# Side-chain replacements in a minibinder against a Capnocytophaga hemerythrin-like protein

The target, a hemerythrin-like domain-containing protein from Capnocytophaga: MFSDTKTNIQTDKFNTVHELVECINDYWYEYISEGFNFLKKEIHFIADFFPFIELGVLPFSITEYVQKQLSYLELTYNDFEIKATTLKKDFFANLSKYRGHIDEKTREQHLVNLLLCFFSNHLESEESIIYYVLDDLLFFKVPEEFIIEKLHQYFAEIIHIIDHKE

The starting 69-residue minibinder: MERLTSDEAIREARRVADDAIENWSDNDNFVDALDAFLDVFERSDDLSNEAINFIFEAAMMVRKHERRR

Predicted starting complex, target first:
């Protein structure tokens, strides 16, 4: 049986993208942990939205960090962890230089919040980081249907489990 | 003059996160909490990878708390 029923998921079980993301997050633990393979899906999921987001709102460039993090996903987890930790350090150092200048302005705050999730290298979370980026994506006016499309692209197996849970 | 070691940075990041979560109110926001974690980072010398990751994950714990409210 093939999964050509994804329109039923969108119309029958979930009224909003919030409901879909919450369900994925609630069922994450029932899915045998794929470890680094799952983290790669989460990071690539976030990266697919960067074309919708004005990255220049921060007073320092993040494009190089994004490309480096994505390239590090091709390494073993142990090598990835070391290199991704260096990116976290560099990102924190840049934020620290500008913390008095990145204030309550919602655009910068939302981008920083999104990037904190993107630079994750932690495998032991019992929750998907996609739960925590949704409001940031909506703030940047990413269309909900595109978010749903990307959820189906990267997290199809979890969605399949949700659809067939009794 | 006193700079935090990695162990001291981990303890301080834990304290910042625990205090933020215990005392979180409608007037709080993650930007202010993040500023406290960046202060721990700035006050520290030669942080180990463990400490860097701990500070980052402590900040994420506060963010997870904000989103769950």
């Amino acid at each position: 049986m093939f999964s050509d029923t994804k329109t039923n998921i969108q119309t029958d079980k979930f009224n909003t993208v919030h409901e879909l993301v919450e369900c994925i997050n609630d069922y994450w633990y029932e899915y045998i942990s794929e470890g680094f393979n799952f983290l790669k899906k989460e990071i690539h999921f976030i990266a697919d939205f960067f074309p919708f987001i004005e990255l220049g709102v921060l007073p320092f460039s993040i494009t190089e960090y994004v490309q480096k993090q994505l390239s590090y996903l091709e390494l073993t987890y142990n090598d990835f962890e070391i290199k991704a930790t260096t990116l976290k350090k560099d990102f924190f150092a840049n934020l620290s230089k500008y913390r008095g200048h990145i204030d309550e302005k919602t655009r910068e705050q939302h981008l920083v919040n999104l990037l904190l999730c993107f630079f994750s290298n932690h495998l032991e979370s019992e929750e998907s980081i996609i739960y925590y980026v949704l409001d940031d994506l909506l703030f940047f006016k990413v269309p909900e249907e595109f978010i749903i499309e990307k959820l189906h692209q990267y997290f199809a197996e979890i969605i399949h489990i949700i659809d067939h849970k009794e | 003059m006193e700079r935090l070691t990695s162990d001291e940075a981990i303890r301080e990041a834990r304290r910042v996160a625990d205090d933020a979560i215990e005392n979180w109110s409608d007037n709080d926001n993650f930007v202010d909490a993040l500023d406290a974690f960046l202060d721990v980072f700035e006050r520290s010398d030669d942080l180990s990878n463990e400490a860097i990751n701990f500070i980052f994950e402590a900040a994420m714990m506060v963010r997870k708390h904000e989103r769950r409210r």

The binder laid its second and third helices across a mostly helical site. Target Phe92, Leu95 and Leu116 formed a hydrophobic center, flanked by Lys88, Lys89, Ser96 and Arg99, with Tyr132 and Asp136 farther along. Below, residues numbered up to 69 are the binder's, and all higher numbers are the target's.

However plausible they look, these structures and binding effects were computed, not measured.

## Design 1: Leu38Tyr and Glu42Asp

Binder Leu38 rested against target Phe92, Leu95 and Arg99, while Glu42 hydrogen-bonded to Ser96 and formed a salt bridge with Arg99. The variant was predicted to perform far worse than the running best, still the starting sequence. Tyr38 touched Phe92 and Ser96 but not Leu95, and Asp42 held no lasting contact. The ring may have been too bulky, the acid too short, or both.

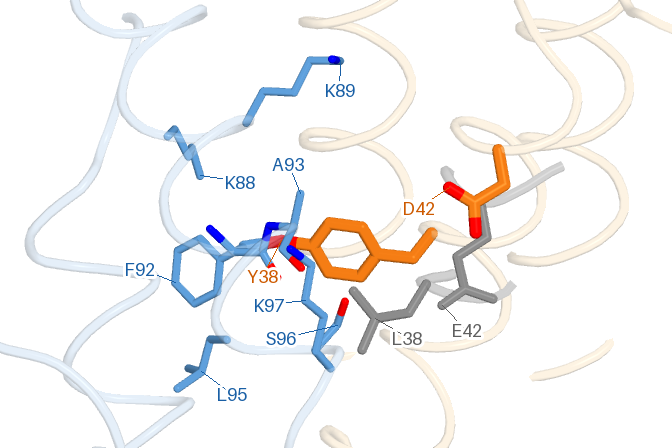
Leu38Tyr and Glu42Asp near Phe92, Leu95 and Ser96, with old side chains in gray, new ones in orange and target residues in blue. The close-ups each come from a single predicted structure, whose polar contacts are dashed; the discussion ignores those that don't recur across predictions.

## Design 2: Ser44Val and Lys64Met

Ser44, in a loop, had no regular target partner, while Lys64 hydrogen-bonded to Ser125 and lay against Tyr132. With these replacements, the model showed tighter binding, and both were carried forward. Val44 stayed off the target, and Met64 kept only the Tyr132 contact. Elsewhere, Leu47 reached Lys89, and Ile52 shifted from Thr85 toward Lys88 and Phe92. Methionine plausibly suited the aromatic ring, but the loop change could also have contributed.

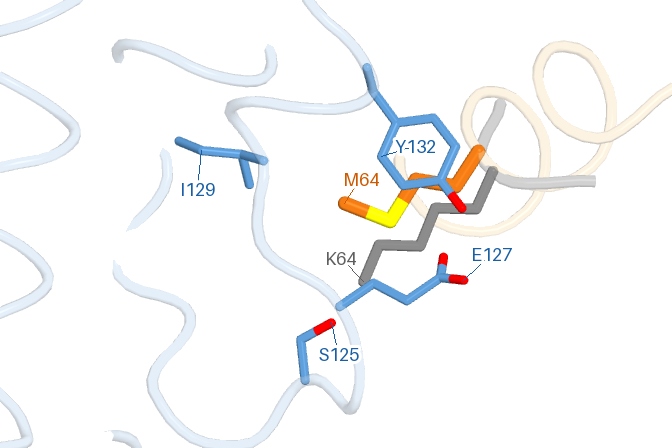
Lys64Met beside target Ser125 and Tyr132.

## Design 3: Phe41Val and Glu57Met

Phe41 covered target Phe92 and Ala93, and Glu57 paired with Lys88 and touched His122. Under these replacements, predicted affinity fell steeply. Val41 no longer reached Ala93, and Met57 only grazed His122 and Ser125. Reduced hydrophobic coverage and the missing salt bridge were both possible causes.

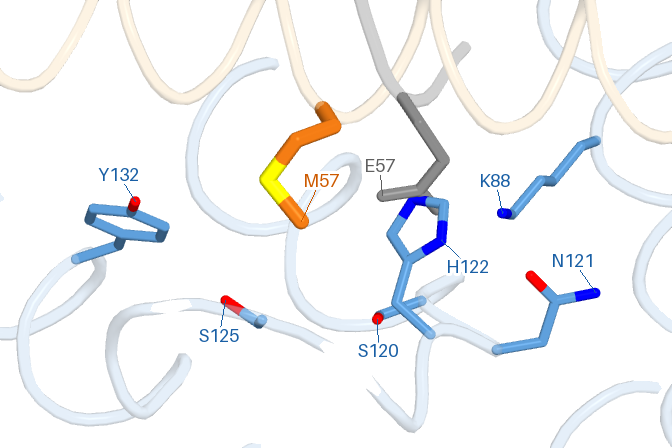
Glu57Met near target Lys88, His122 and Ser125.

## Design 4: Phe56Asn

Phe56 sat centrally on the third helix, among target Lys88, Phe92, Leu116 and Phe119. Once asparagine was introduced, binding was expected to weaken greatly. The binder could not be placed reliably, so its new contacts were unknown. A small amide probably filled too little of the space the ring had occupied.

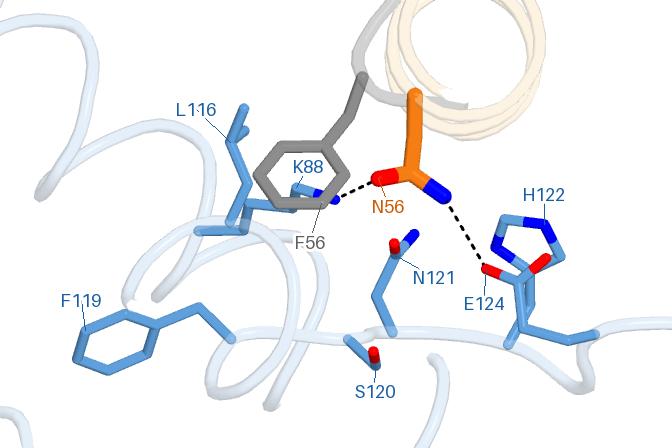
Phe56Asn with target Lys88, Leu116 and Phe119.

## Design 5: Asp39Glu, Phe56Met and Arg63Lys

Asp39 paired with Arg99, and Phe56 occupied the central patch. Arg63 touched Asn113 and bonded to Asp136 and the Tyr132 backbone. Against the target, this variant performed far worse than the running best in the prediction. Glu39 hardly reached Arg99, Met56 traded Phe119 for Ser120, and Lys63 kept only Asn113. Each replacement looked conservative, yet each gave up an interaction, and their costs could not be separated.

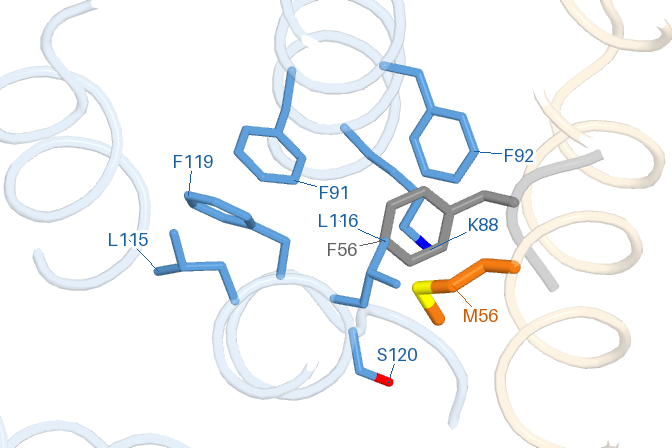
Phe56Met among target Lys88, Phe92, Leu116 and Ser120.

## Design 6: Glu42Arg and Met60Phe

Glu42 engaged Ser96 and Arg99, while Met60 lay on Leu116 and Cys117. With both replaced, the computed result was much looser binding. Arg42 touched Ser96 without a hydrogen bond, and Phe60 left Leu116 to sit against Cys117 and Tyr132. Binder Asp39 also lost its pairing with Arg99. Repulsion between the arginines was a likely factor, though the rigid ring at position 60 may also have hurt.

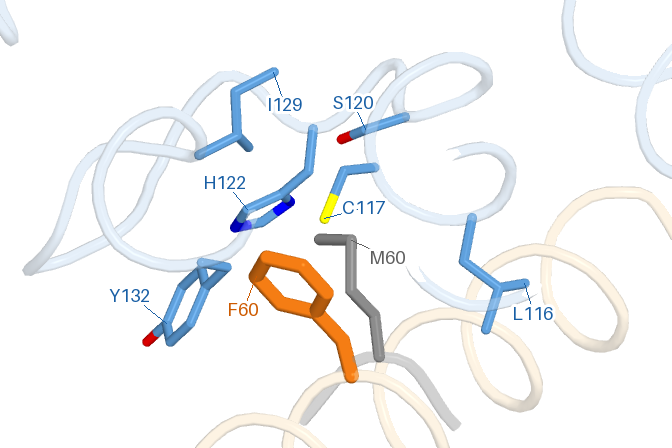
Met60Phe near target Leu116, Cys117 and Tyr132.

## Design 7: Glu42Lys

This replacement reversed the charge of Glu42, the partner of Ser96 and Arg99, with no other change. Modelled affinity moved sharply downward. Lys42 still touched Ser96 but made neither polar bond, and the Asp35 backbone hydrogen bond and Asp39 salt bridge to Arg99 also disappeared. A positive charge here apparently disturbed the whole acidic cluster facing that arginine.

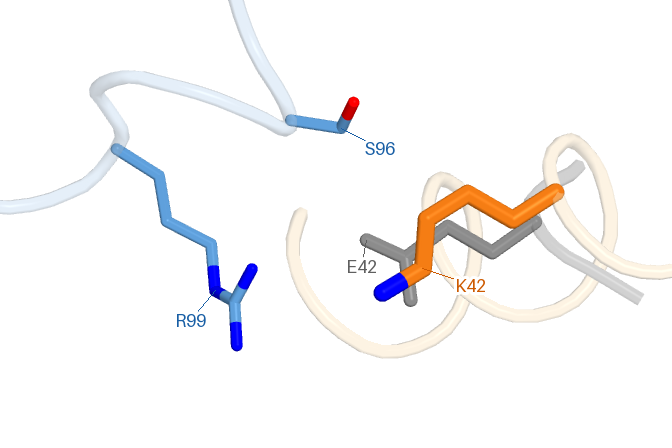
Glu42Lys beside target Ser96 and Arg99.

## Design 8: Phe41Met and Glu66Asp

Phe41 spanned Phe92 and Ala93, whereas Glu66 had no persistent target contact. When these replacements were introduced, predicted binding weakened substantially. Asp66 stayed out of contact, Met41 missed Ala93 as valine had, and neighboring Glu42 lost its bridge to Arg99. Losing the flat ring was the likelier cause, although it was not tested alone.

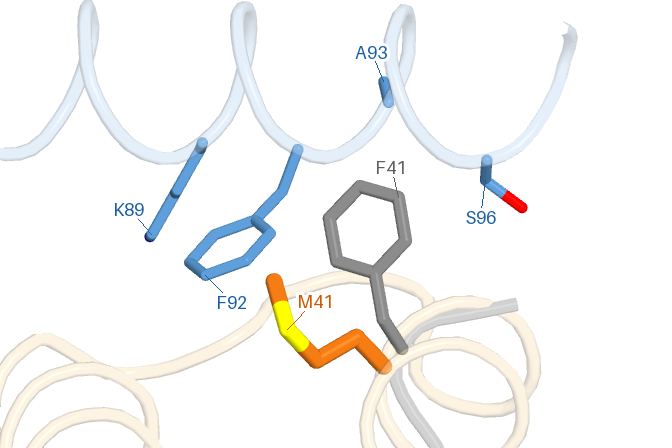
Phe41Met facing target Phe92 and Ala93.

## Design 9: Arg63Tyr

Arg63 touched Asn113, hydrogen-bonded to the Tyr132 backbone and formed a salt bridge with Asp136. The tyrosine variant was predicted to perform better than the running best and took its place. Tyr63 kept the Asn113 contact and backbone bond, hydrogen-bonded to Asp136, and added ring contacts with Cys117 and Tyr132. It seemed to satisfy the same polar partners while burying more surface, without needing a charge.

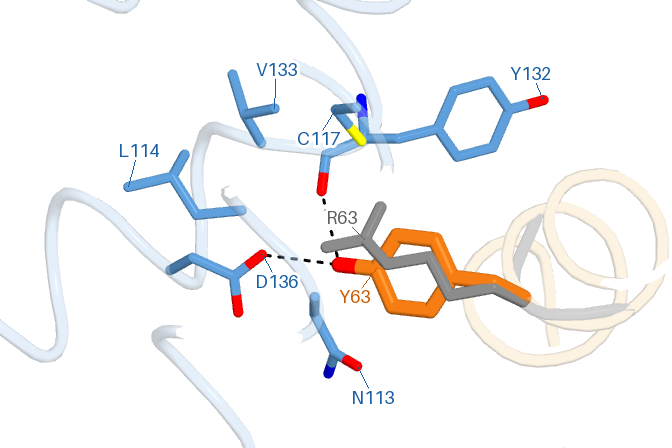
Arg63Tyr among target Asn113, Cys117, Tyr132 and Asp136.

## Design 10: Asn29His, Glu42Thr and Asn53Gln

Asn29 hydrogen-bonded to target Glu104, Glu42 engaged Ser96 and Arg99, and Asn53 bonded to Thr85 and Lys88. With all three replaced, the prediction was far looser binding. No dependable binding arrangement emerged. The result fitted the earlier setbacks on removing Glu42, but either of the other replacements could have shared the blame.

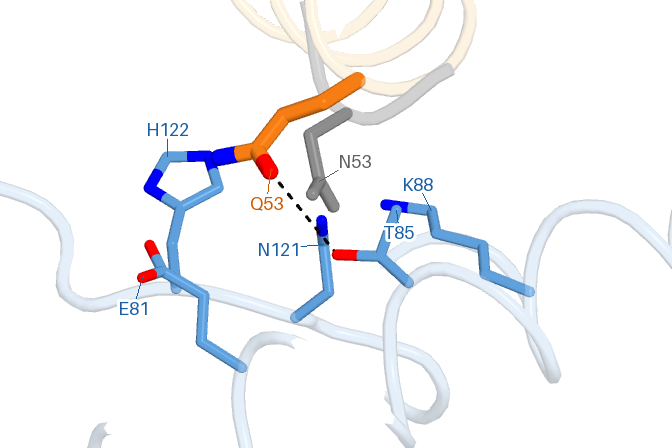
Asn53Gln near target Thr85 and Lys88.

## Design 11: Leu34Phe and Asp35Asn

Leu34 only brushed Phe92, Leu95, Gln109 and Val112, while Asp35 held Arg99 through a salt bridge and a backbone hydrogen bond. Under this pair, computed affinity dropped a long way. Phe34 settled against Phe92, Leu95 and Leu116, and Asn35 touched Arg99 and bonded to Asp103. These additions apparently did not repay the lost charge pair, or the larger ring crowded the interface.

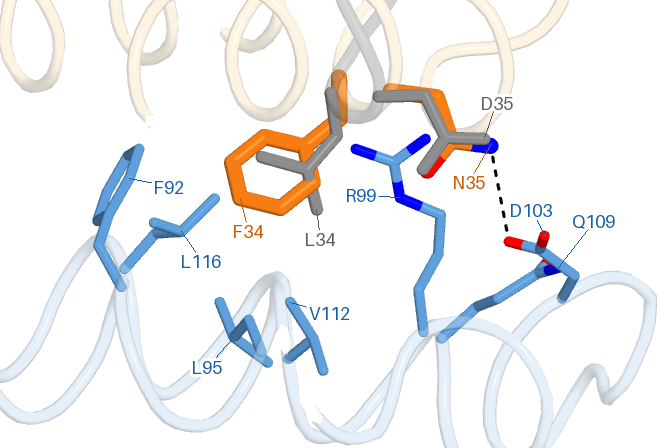
Leu34Phe and Asp35Asn near target Phe92, Leu95, Arg99 and Asp103.

## Design 12: Tyr63Val and Arg67Asp

Tyr63 contacted Asn113, Cys117, Tyr132 and Asp136, and Arg67 lay on Tyr132 and paired with Asp136. With these replacements in the binder, binding was expected to weaken markedly. Val63 retained only Asn113, and Asp67 sat close to the similarly charged Asp135. Lost ring contacts and charge repulsion could both have contributed.

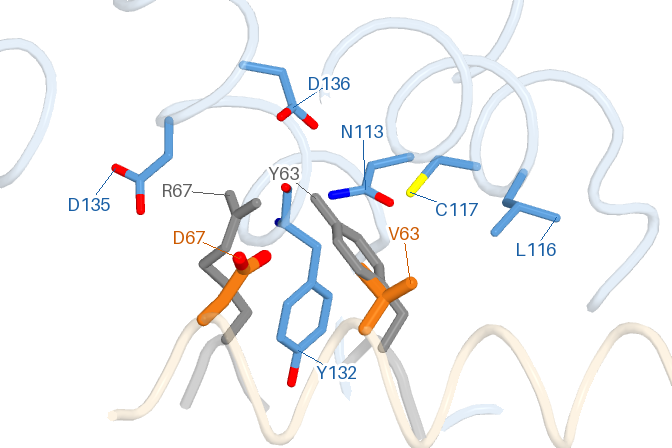
Tyr63Val and Arg67Asp near target Asn113, Tyr132, Asp135 and Asp136.

## Design 13: Asp39Asn

Asp39 formed a salt bridge with target Arg99. Its neutral counterpart was predicted to perform on par with the running best and was not kept. Asn39 made only faint contact with Arg99. That bridge therefore looked dispensable, perhaps because binder Asp35 and Glu42 remained nearby.

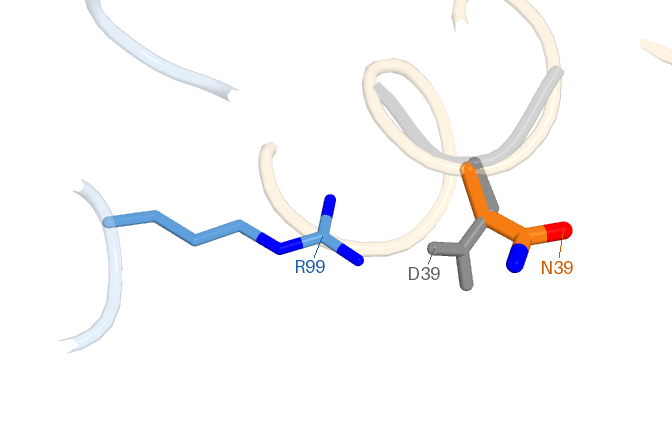
Asp39Asn beside target Arg99.

## Design 14: Arg67Val

Arg67, near the binder's C-terminus, leaned on Tyr132 and paired with Asp136. With valine introduced, the model showed steady binding, and the running best stood. Val67 kept the Tyr132 contact without the salt bridge. The positive charge evidently added little, which suggested that design 12 had suffered from losing Tyr63 or adding an acid.

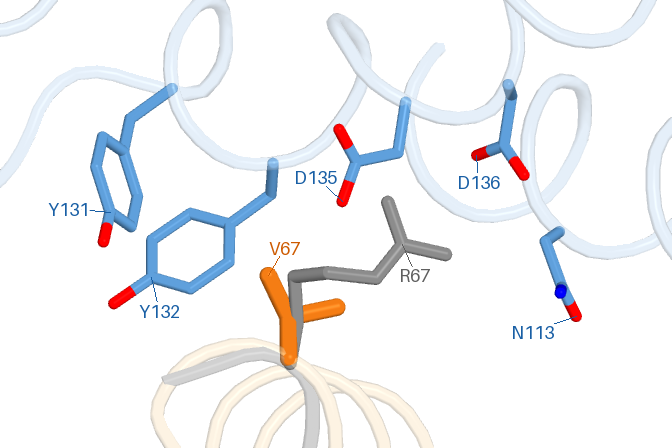
Arg67Val near target Tyr132 and Asp136.

## Design 15: Asn27Pro, Phe37Leu and Phe56His

Neither Asn27, in a loop, nor Phe37, on the second helix, had a lasting target contact. Phe56 touched Lys88, Phe92, Leu116, Phe119 and Ser120. Under these replacements, predicted affinity moved upward, and all three were carried forward.

Pro27 and Leu37 stayed off the target. His56 still lay against Lys88, Phe92 and Ser120, and added hydrogen bonds to Lys88 and the Leu116 backbone, while Glu57 lost its bridge to Lys88. Histidine offered both a flat ring and polar atoms, a combination that asparagine and methionine lacked. Still, the other two replacements might have helped by adjusting the binder's fold.

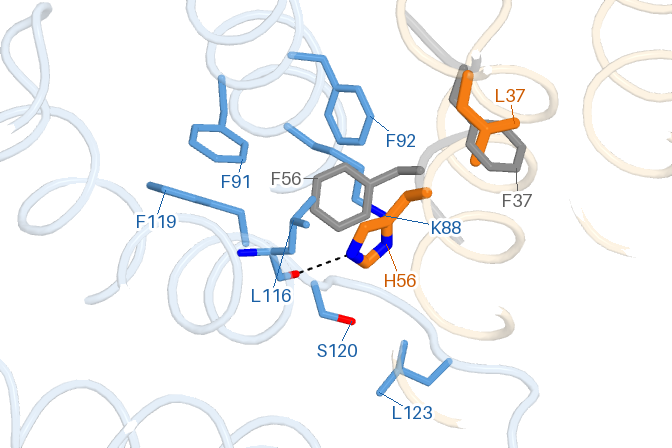
Phe56His and Phe37Leu with target Lys88, Phe92, Leu116 and Ser120.

## Design 16: Val31Asn and Leu38Tyr

Val31 touched Gln109, and Leu38 nestled among Phe92, Leu95, Ser96 and Arg99. When both were replaced, modelled binding weakened severely. The prediction gave no trustworthy placement of the binder. Tyr38 had now appeared in two much poorer designs, hinting at too little room for its ring, though it was never tried alone.

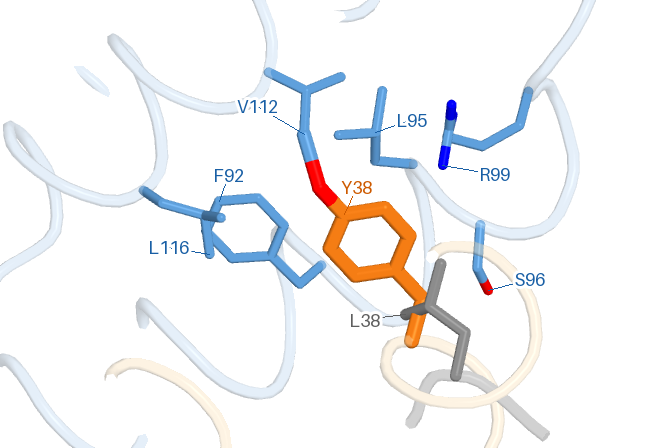
Leu38Tyr near target Phe92, Leu95, Ser96 and Arg99.

## Design 17: Ile52Thr

Ile52 lay against target Lys88, Lys89 and Phe92. The threonine variant was predicted to perform worse than the running best. Thr52 touched Thr85 and both lysines but left Phe92, and binder Ile55 lost that ring too. The smaller, more polar side chain probably left this edge of the hydrophobic patch less well covered.

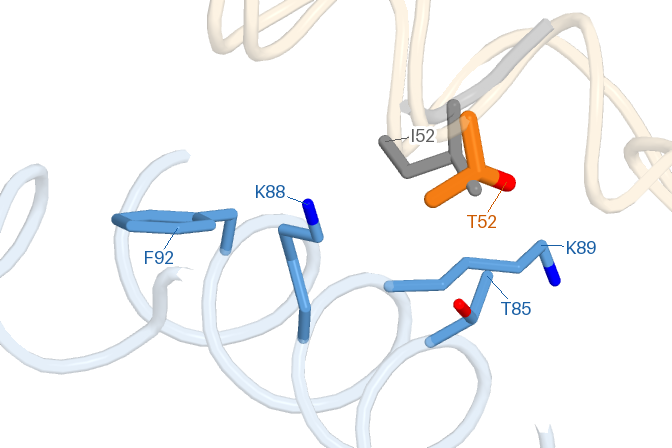
Ile52Thr among target Thr85, Lys88, Lys89 and Phe92.

## Design 18: Val31Leu, Phe41Tyr and Glu57Arg

Val31 touched Gln109, Phe41 covered Phe92, Ala93 and Ser96, and Glu57 only skimmed His122 and Glu124. With these replacements, the computed outcome was much looser binding. Yet Leu31 added Lys105, Tyr41 kept the same partners, and Arg57 formed a salt bridge with Glu124. The contacts did not explain the drop.

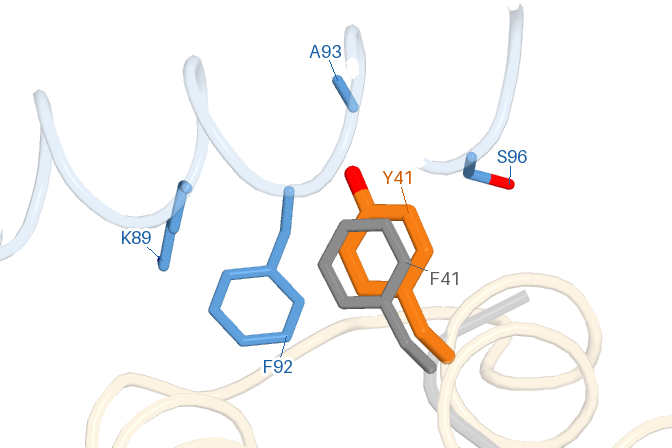
Phe41Tyr facing target Phe92, Ala93 and Ser96.

## Design 19: Met64Leu

Met64 rested against target Tyr132. Under this single replacement, expected affinity moved far downward. Leu64 still touched Tyr132, while binder Phe30 lost Leu116 and Asp39 paired with Arg99 again, which offered no clear explanation. Lysine and methionine were both unbranched, so leucine's branched shape may have fitted less well.

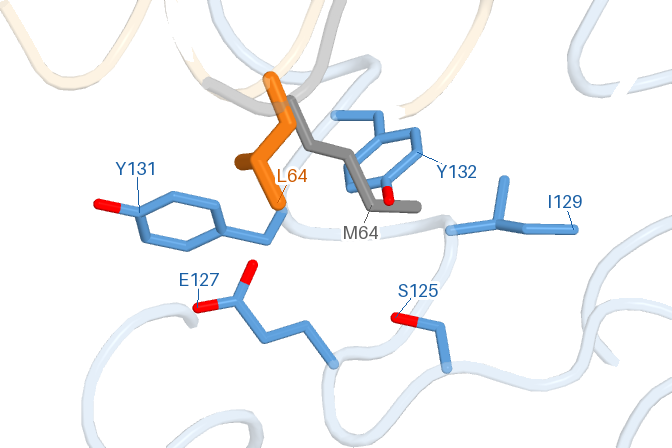
Met64Leu near target Ile129 and Tyr132.

## The final design

Design 15 was the overall best, carrying Asn27Pro, Phe37Leu, Ser44Val, Phe56His, Arg63Tyr and Lys64Met. It was predicted to bind far better than the starting sequence, with a confidently modelled interface.

Its sequence: MERLTSDEAIREARRVADDAIENWSDPDNFVDALDALLDVFERVDDLSNEAINFIHEAAMMVYMHERRR

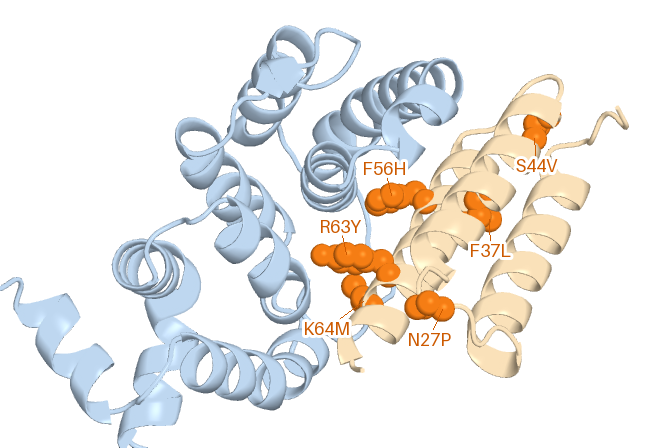
The whole final complex, with the target in pale blue, the binder in pale orange and side chains that differ from the start as orange spheres.

## What this target wanted from a binder

The predictions favored close hydrophobic coverage of target Phe92 by binder Leu38, Phe41, Ile52 and Ile55, with Phe30, Leu34 and Met60 on Leu116. Position 56 did best with a ring, either phenylalanine or the hydrogen-bonding histidine. Around target Tyr132, they favored tyrosine at 63, the only improvement traced to a single replacement, and methionine over leucine at 64.

On the polar side, the predictions favored keeping Asp35 opposite Arg99 and Glu42 against Ser96. Every design that replaced Glu42 fared far worse, whereas the charges at 39 and 67 could each be removed with little predicted effect.

The clearest things to avoid were lysine at 42, asparagine at 56, threonine at 52 and leucine at 64. Tyrosine at 38, a non-aromatic residue at 41 and an acid at 67 also looked unfavorable, though each was seen only alongside other replacements.